Scientist: The target is a bacterial PIN domain-containing protein, with this sequence: MLGSFRSQVTVSDVVIFDTSVLIDDLRTGRHQQKIQSITGLIRTSSVVLAELWRGVTKPAEREFLRTLGRNHPILAPTEKNWLESGQILGEIRAERGFMPDKLRDLHFDVLIALTARSHGARLIASNRADFEMIHSHRKFRLEVW

The starting design is a minibinder of 63 residues: SLEEIKKILEEIKSTIEKALKEVKKESAKEPSLILLYINIELNDAKTLTMEAIAKVEEEMRKQ

The two are predicted to dock like this:
Amino acid sequence: MLGSFRSQVTVSDVVIFDTSVLIDDLRTGRHQQKIQSITGLIRTSSVVLAELWRGVTKPAEREFLRTLGRNHPILAPTEKNWLESGQILGEIRAERGFMPDKLRDLHFDVLIALTARSHGARLIASNRADFEMIHSHRKFRLEVW
Amino acid sequence: SLEEIKKILEEIKSTIEKALKEVKKESAKEPSLILLYINIELNDAKTLTMEAIAKVEEEMRKQ
């Protein structure tokens, strides 16, 4: 009986938004309908929150980040994700020859992708080129808007 | 009854959908962070309500 109930329960999909998608929707509202059409639980990453905090310039933005960080479930990179992120960036540097500034910017994207991978979550992002490059080094579920 | 529980859950889902429509309408006038937060939270609530409905439906099929 317990096995029968468990086999019939649908587990909700988990979705993570990249920083750029959240900022774009904040400024324009253009993703409101797409957000409402998501089947699954929306989560945010501590890496995304850190990037957003770094860029805030308005009191309303600070209030949003504080509210989100306090009241909404947040996913964080594991220790393994952090260690792997360095390996992945090393592979990308060897392949592409990126300057240090680009590698530092890409580091956040790698951590976001690895966080999504560790939770089996779908990452929704706007920067196809960067995330497809990361995907070629470590697979994760990616959806570009 | 499971039928009554399902009926109430469908009403909850419908109410959430009405709220989401209002959020979309207000965001079209002036996007805001509070509306984005509410949109995210209401979407989660709708997802969980739909899962609860599916669970009740499966249980009803066993009767």

Where do they meet?

Colleague: None of these binders has been made or tested; the structures and binding effects are all predictions. The binder has two helices, and the second supplies most of the interface. Near its beginning, Leu33, Leu36 and Tyr37 gather around target Phe64. Further along, binder Ile40, Asn43, Asp44, Thr47 and Leu48 line a target loop containing Gly40, Leu41 and Ile42. Both binder helices reach target Gln36.

Scientist: The first trial pairs Leu20→Ile with Glu59→Asp. Is that variant worth synthesizing if I want tighter binding?

Colleague: No, it is predicted to bind worse, so the starting design stays the parent, meaning the best design so far. Leu20, in the first helix, rests against target Gln36 and hydrogen bonds to it through the backbone, while binder Glu59 has no steady contact. The variant cannot be placed reliably on the target. Position 20 is the likelier cause, but the mutations are not separated.

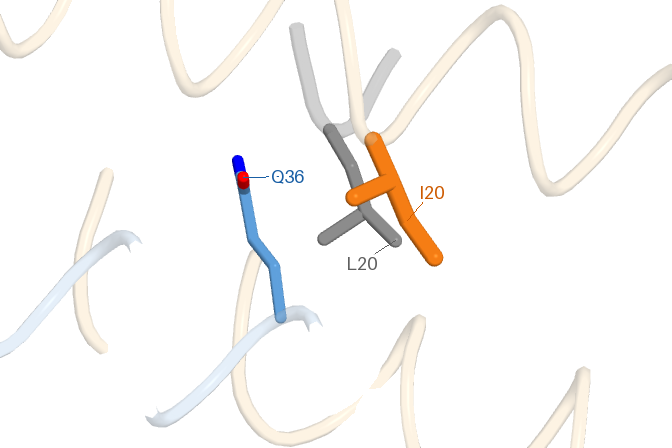
Leu20→Ile beside target Gln36, with the old side chain gray, the new one orange and target residues blue. Throughout, dashed lines are the polar contacts of just the one model drawn; a bond that most other predictions lack is treated as absent in the text.

Scientist: Does Leu33→Glu with Leu36→Ala give the target a stronger partner than the parent?

Colleague: No, a weaker one is predicted. Binder Leu33 lies against target Leu26, Ala60, Glu61 and Phe64, and binder Leu36 also touches that phenylalanine. The new contacts are uncertain, but adding a charge and shortening a side chain could each undermine this largely hydrophobic patch.

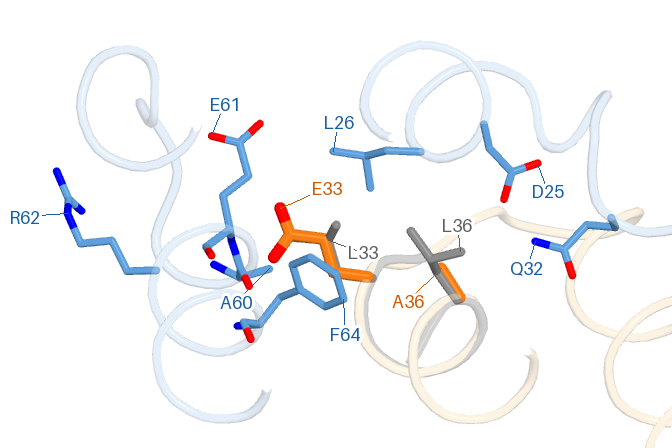
Leu33→Glu and Leu36→Ala laid onto the parent's pose, near target Leu26, Ala60, Glu61 and Phe64.

Scientist: Tell me whether Leu36→Phe affects binding.

Colleague: It doesn't appear to in the predictions, and the parent stays. The ring keeps the contact with target Phe64 and also reaches target Leu22, Asp25, Leu26 and Ile35, while binder Lys46 loses a hydrogen bond to the backbone of target Gln36. There seems to be room for more bulk, but no net reward.

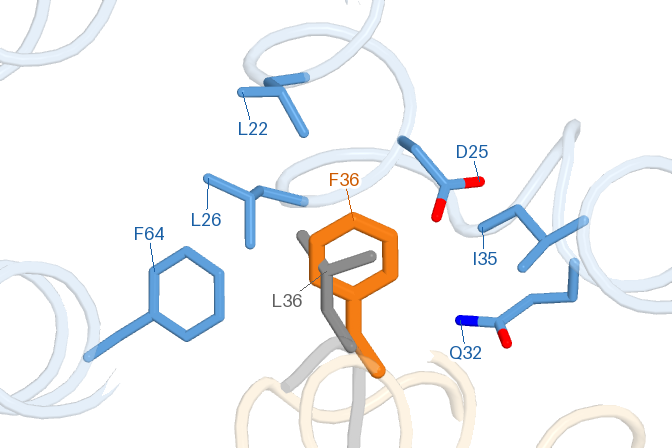
Leu36→Phe among target Leu22, Asp25, Leu26, Ile35 and Phe64.

Scientist: Is Asn39→Thr with Asp44→Phe worth making for tighter binding?

Colleague: No, the pair is expected to bind worse. Binder Asn39 hydrogen bonds to target Gln32 and Gln36. Binder Asp44 bonds to the backbone of target Ile42 and forms a salt bridge with target Arg43, neither of which a phenylalanine side chain can do. That may explain the loss, but the variant has no dependable modelled position and either mutation could contribute.

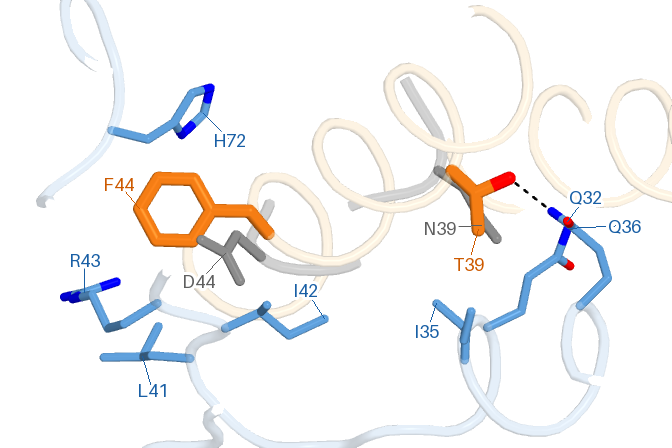
Asn39→Thr and Asp44→Phe with target Gln32, Gln36, Leu41, Ile42 and Arg43.

Scientist: Would Glu59→Ser make a stronger partner?

Colleague: No, an equivalent one by prediction, so it is not kept. Neither side chain, near the end of the second helix, holds a lasting contact with the target.

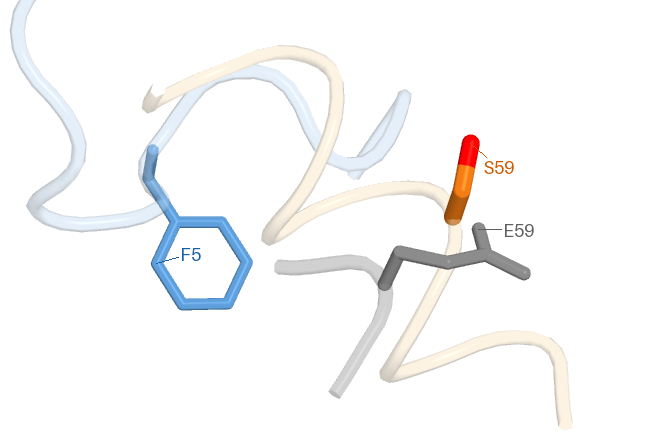
Glu59→Ser, shown with target Phe5.

Scientist: Does Ile40→Asn affect how the binder binds?

Colleague: It seems to: predicted binding weakens greatly. Binder Ile40 sits against target Ile42 in the middle of the interface, and with asparagine no trustworthy arrangement of the complex emerges. The side chains are similar in size, so the likely problem is a polar amide where hydrophobic packing is needed.

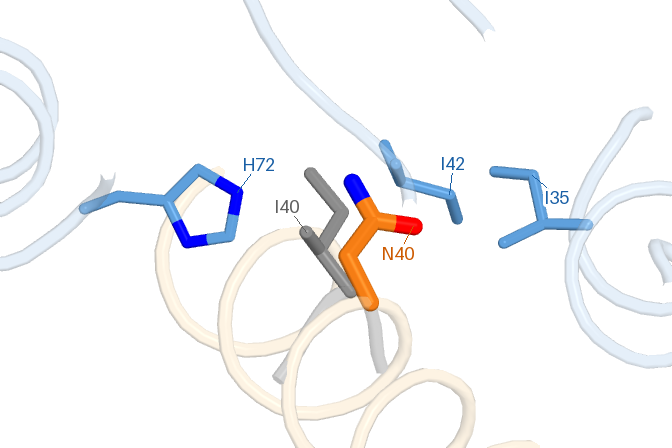
Ile40→Asn laid onto the parent's pose, with target Ile35, Ile42 and His72.

Scientist: Is Leu33→Ile worth synthesizing?

Colleague: Yes, likely so: it is predicted to bind better and becomes the parent. Isoleucine stays against target Glu61 and reaches target Leu52, moving away from target Ala60 and Phe64. Its neighbours adjust too. Binder Ile34 now meets target Phe64, binder Leu36 meets target Leu22, and binder Tyr37 hydrogen bonds to target Thr44, although binder Ser27 and Pro31 give up contacts. Branching closer to the backbone may seat this end of the helix better.

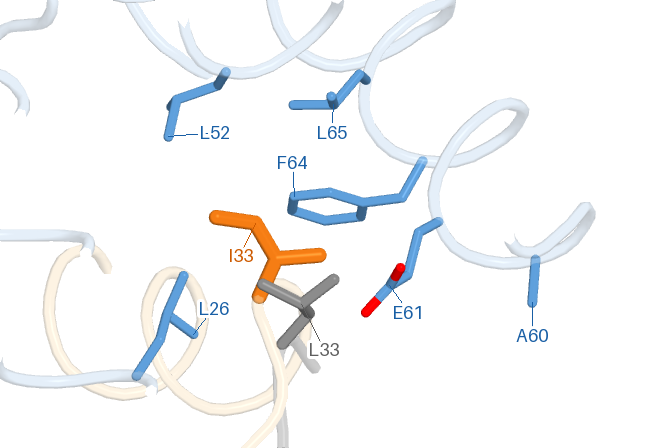
Leu33→Ile among target Leu26, Leu52, Ala60, Glu61 and Phe64.

Scientist: Could you check whether Asp44→Asn gives a stronger partner than this parent?

Colleague: Yes, the modelled partner is stronger, and the mutation is carried forward. Asn44 loses the salt bridge to target Arg43, but keeps the contact with target Leu41 and the hydrogen bond to the backbone of target Ile42, and now nestles against that isoleucine too. Binder Glu41 and Asn43 gain hydrogen bonds to target His72 and the backbone of target Ile35, respectively, while binder Lys46 loses its bond. A neutral amide may be easier to bury against this loop than a charge.

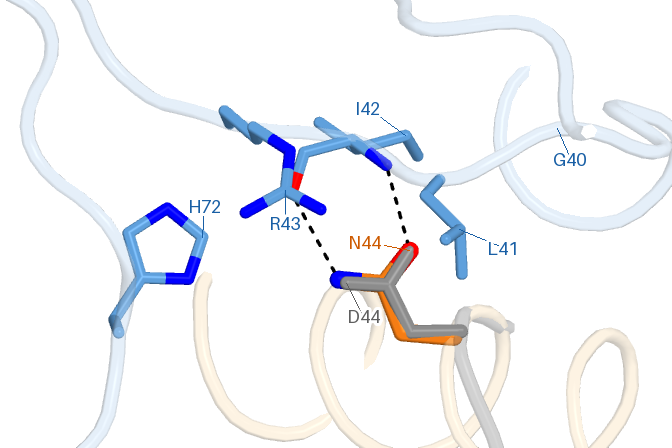
Asp44→Asn beside target Gly40, Leu41, Ile42, Arg43 and His72.

Scientist: Tell me whether Ile33→Lys changes binding.

Colleague: It seems to: computed binding is far weaker. Lysine touches target Leu26, Glu61 and Phe64, but lacks isoleucine's contact with target Leu52 and its backbone hydrogen bond to Glu61. Binder Ile34 also comes away from target Ala60 and Phe64. Despite the nearby glutamate, this spot appears to favor a hydrophobic side chain.

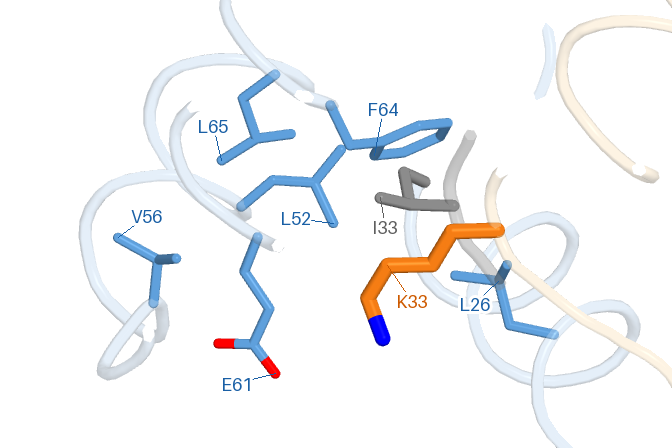
Ile33→Lys among target Leu26, Leu52, Glu61 and Phe64.

Scientist: Would Lys24→Thr with Asn43→Thr be worth making?

Colleague: Yes, probably: tighter binding is predicted, and both join the parent. In the first helix, Lys24 only grazes the target, whereas Thr24 hydrogen bonds to target Gln36. In the second, Thr43 gives up asparagine's bonds to the backbone of target Ile35 and Ile38, stays against target Gln36 and adds packing with target Ile42. Binder Lys46 also recovers its bond to the Gln36 backbone. A better fit around that glutamine is plausible, but neither mutation can take the credit alone.

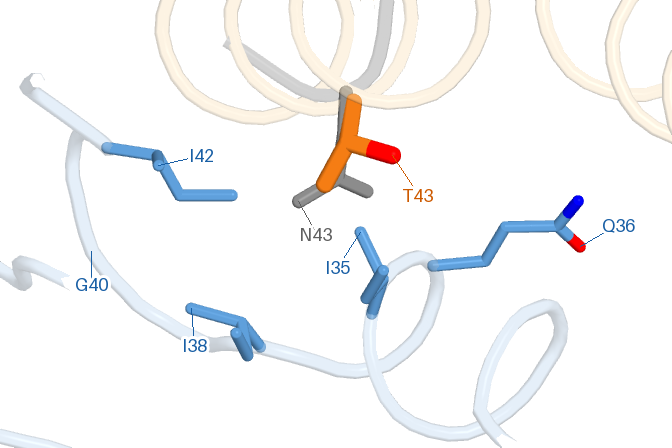
Asn43→Thr with target Ile35, Gln36, Ile38, Gly40 and Ile42.

Scientist: Does Glu58→Asn give the target a stronger partner?

Colleague: No, the prediction is an equivalent one, and the parent stands. Binder Glu58 just brushes target Ser7. Asparagine brushes target Ser7, Gln8 and Val9, probably too lightly to matter.

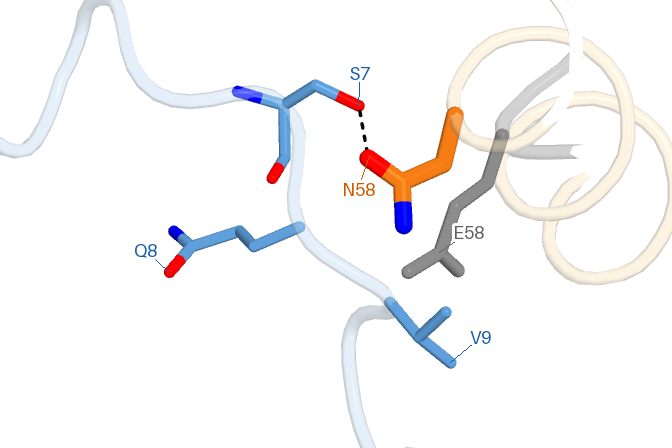
Glu58→Asn near target Ser7, Gln8 and Val9.

Scientist: Does Ile34→Leu have any effect on binding?

Colleague: Apparently so: modelled binding weakens sharply. Binder Ile34 lies against target Ala60 and Phe64, while leucine finds no stable contact. Binder Ile33 shifts toward Phe64, losing target Leu52 and its bond to target Glu61, and binder Tyr37 loses its bond to target Thr44. The two side chains are isomers, so shape seems to matter here beyond hydrophobicity.

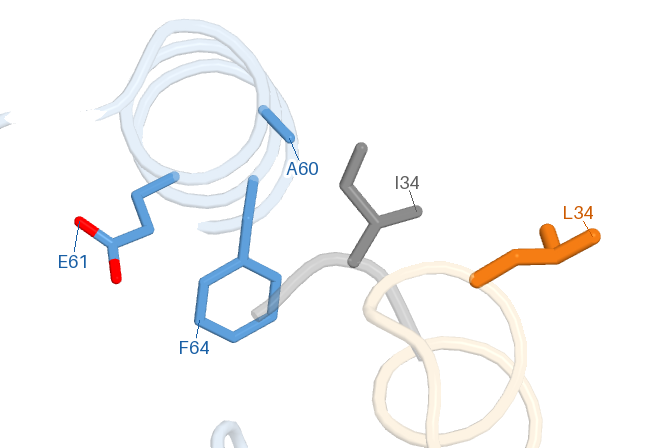
Ile34→Leu beside target Ala60, Glu61 and Phe64.

Scientist: Is Leu20→Phe with Asn44→Leu worth synthesizing?

Colleague: No, it is predicted to bind far worse. Phe20 still touches target Gln36, but without the backbone hydrogen bond. Leu44 keeps target Leu41 yet loses both the packing and the hydrogen bond with target Ile42. Binder Thr43 and Thr47 pick up contacts, while binder Leu48 leaves target Leu41. As with Phe44, a side chain unable to hydrogen bond is a reasonable suspect, though both trials include a second mutation.

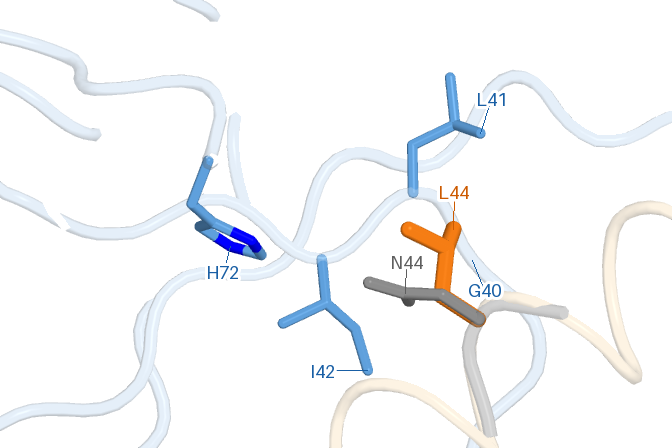
Asn44→Leu with target Gly40, Leu41, Ile42 and His72.

Scientist: Would Thr47→Phe be a stronger partner than the parent?

Colleague: No, it is computed to be about equal and is not kept. Threonine hydrogen bonds to the backbone of target Gly40. The ring loses that bond, stays against target Gly40 and Leu41, and extends to target Phe5, Asp13 and Thr39. Wider packing may offset the missing bond.

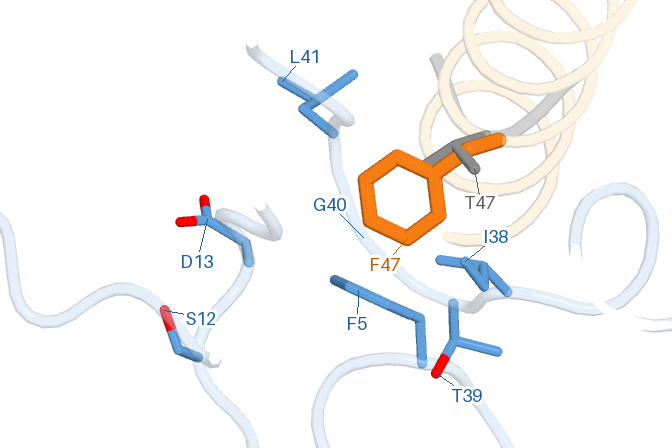
Thr47→Phe among target Phe5, Asp13, Thr39, Gly40 and Leu41.

Scientist: Tell me whether Glu41→Met affects binding.

Colleague: The predictions suggest not, so the parent stays. Glutamate hydrogen bonds to target His72 and rests against it. Methionine lies against target Phe64 instead, and binder Tyr37 gains contact with target Leu52. It looks like an even trade of polar contact for hydrophobic contact.

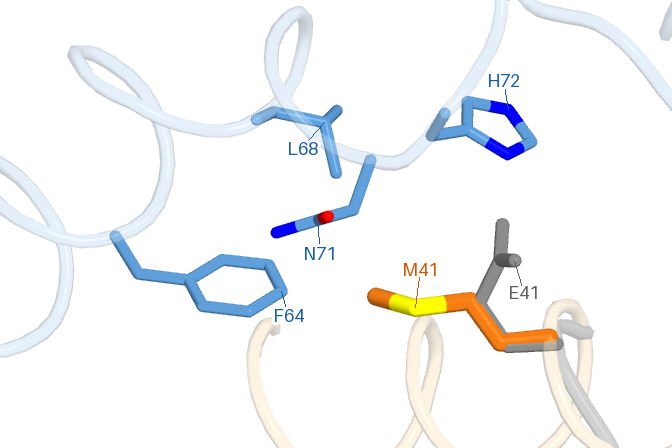
Glu41→Met with target Phe64, Leu68, Asn71 and His72.

Scientist: For tighter binding, is Glu51→Asp worth making?

Colleague: Probably not; predicted binding looks unchanged, and glutamate stays. Binder Glu51 hydrogen bonds to target Ser12 in the starting design, but in this parent it only skims target Val11. The shorter aspartate has no steady contact, and there is apparently little to lose.

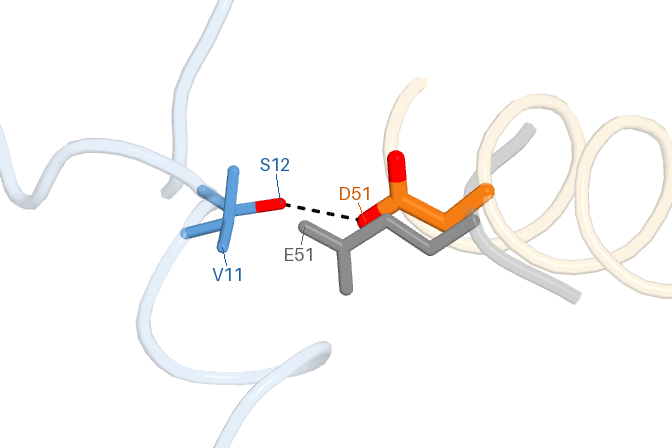
Glu51→Asp near target Val11 and Ser12.

Scientist: Does Asn39→Val give the target a stronger partner?

Colleague: No, a comparable one is expected, and the parent is retained. Valine stays against target Gln36 but loses asparagine's hydrogen bonds to it and to the backbone of target Gln32. Those bonds seem dispensable. This hints that Phe44 is the greater problem in the earlier pairing with Thr39, although the parent and substitution differ.

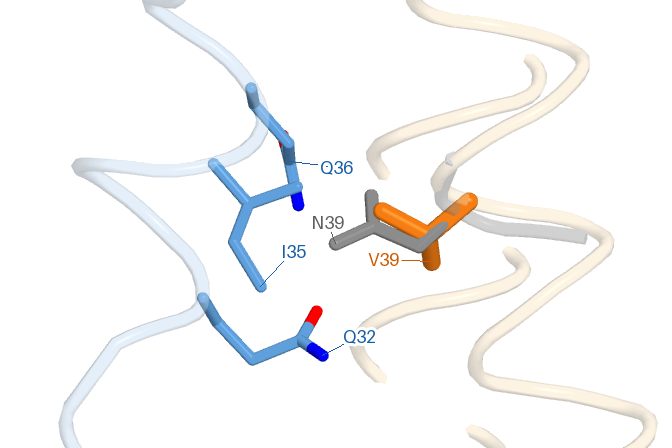
Asn39→Val beside target Gln32, Ile35 and Gln36.

Scientist: Which design is best overall?

Colleague: The one carrying Lys24→Thr, Leu33→Ile, Asn43→Thr and Asp44→Asn. It is predicted to bind far better than the start, and its interface is modelled with confidence.

Its sequence is: SLEEIKKILEEIKSTIEKALKEVTKESAKEPSIILLYINIELTNAKTLTMEAIAKVEEEMRKQ

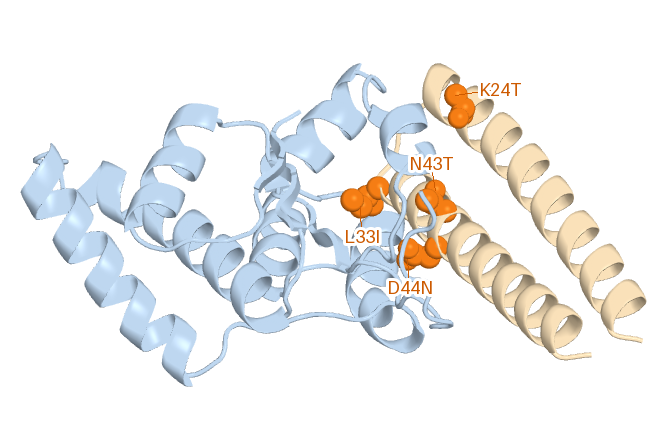
The whole final complex, with the target pale blue, the binder pale orange and the side chains that differ from the start as orange spheres.

Scientist: What does this target want from a binder?

Colleague: The predictions favor closely fitting hydrophobic side chains along the second helix: Ile33 against target Leu26 and Leu52, Ile34 against target Ala60 and Phe64, and Ile40 against target Ile42. Binder Leu36 and Tyr37 extend that surface. They also favor neutral polar residues nearby: Asn44, bonding to the backbone of target Ile42, and Thr24 and Thr43, as a pair, around target Gln36.

They argue against a charge at binder position 33, leucine at 34 and a polar amide at 40. Less certainly, because the evidence comes from paired mutations, they discourage replacing Leu20 or putting a hydrophobic side chain at 44. Binder positions 36, 39, 41 and 47 each tolerate an alternative, as do the peripheral 51, 58 and 59, but touching more of the target does not by itself improve predicted binding.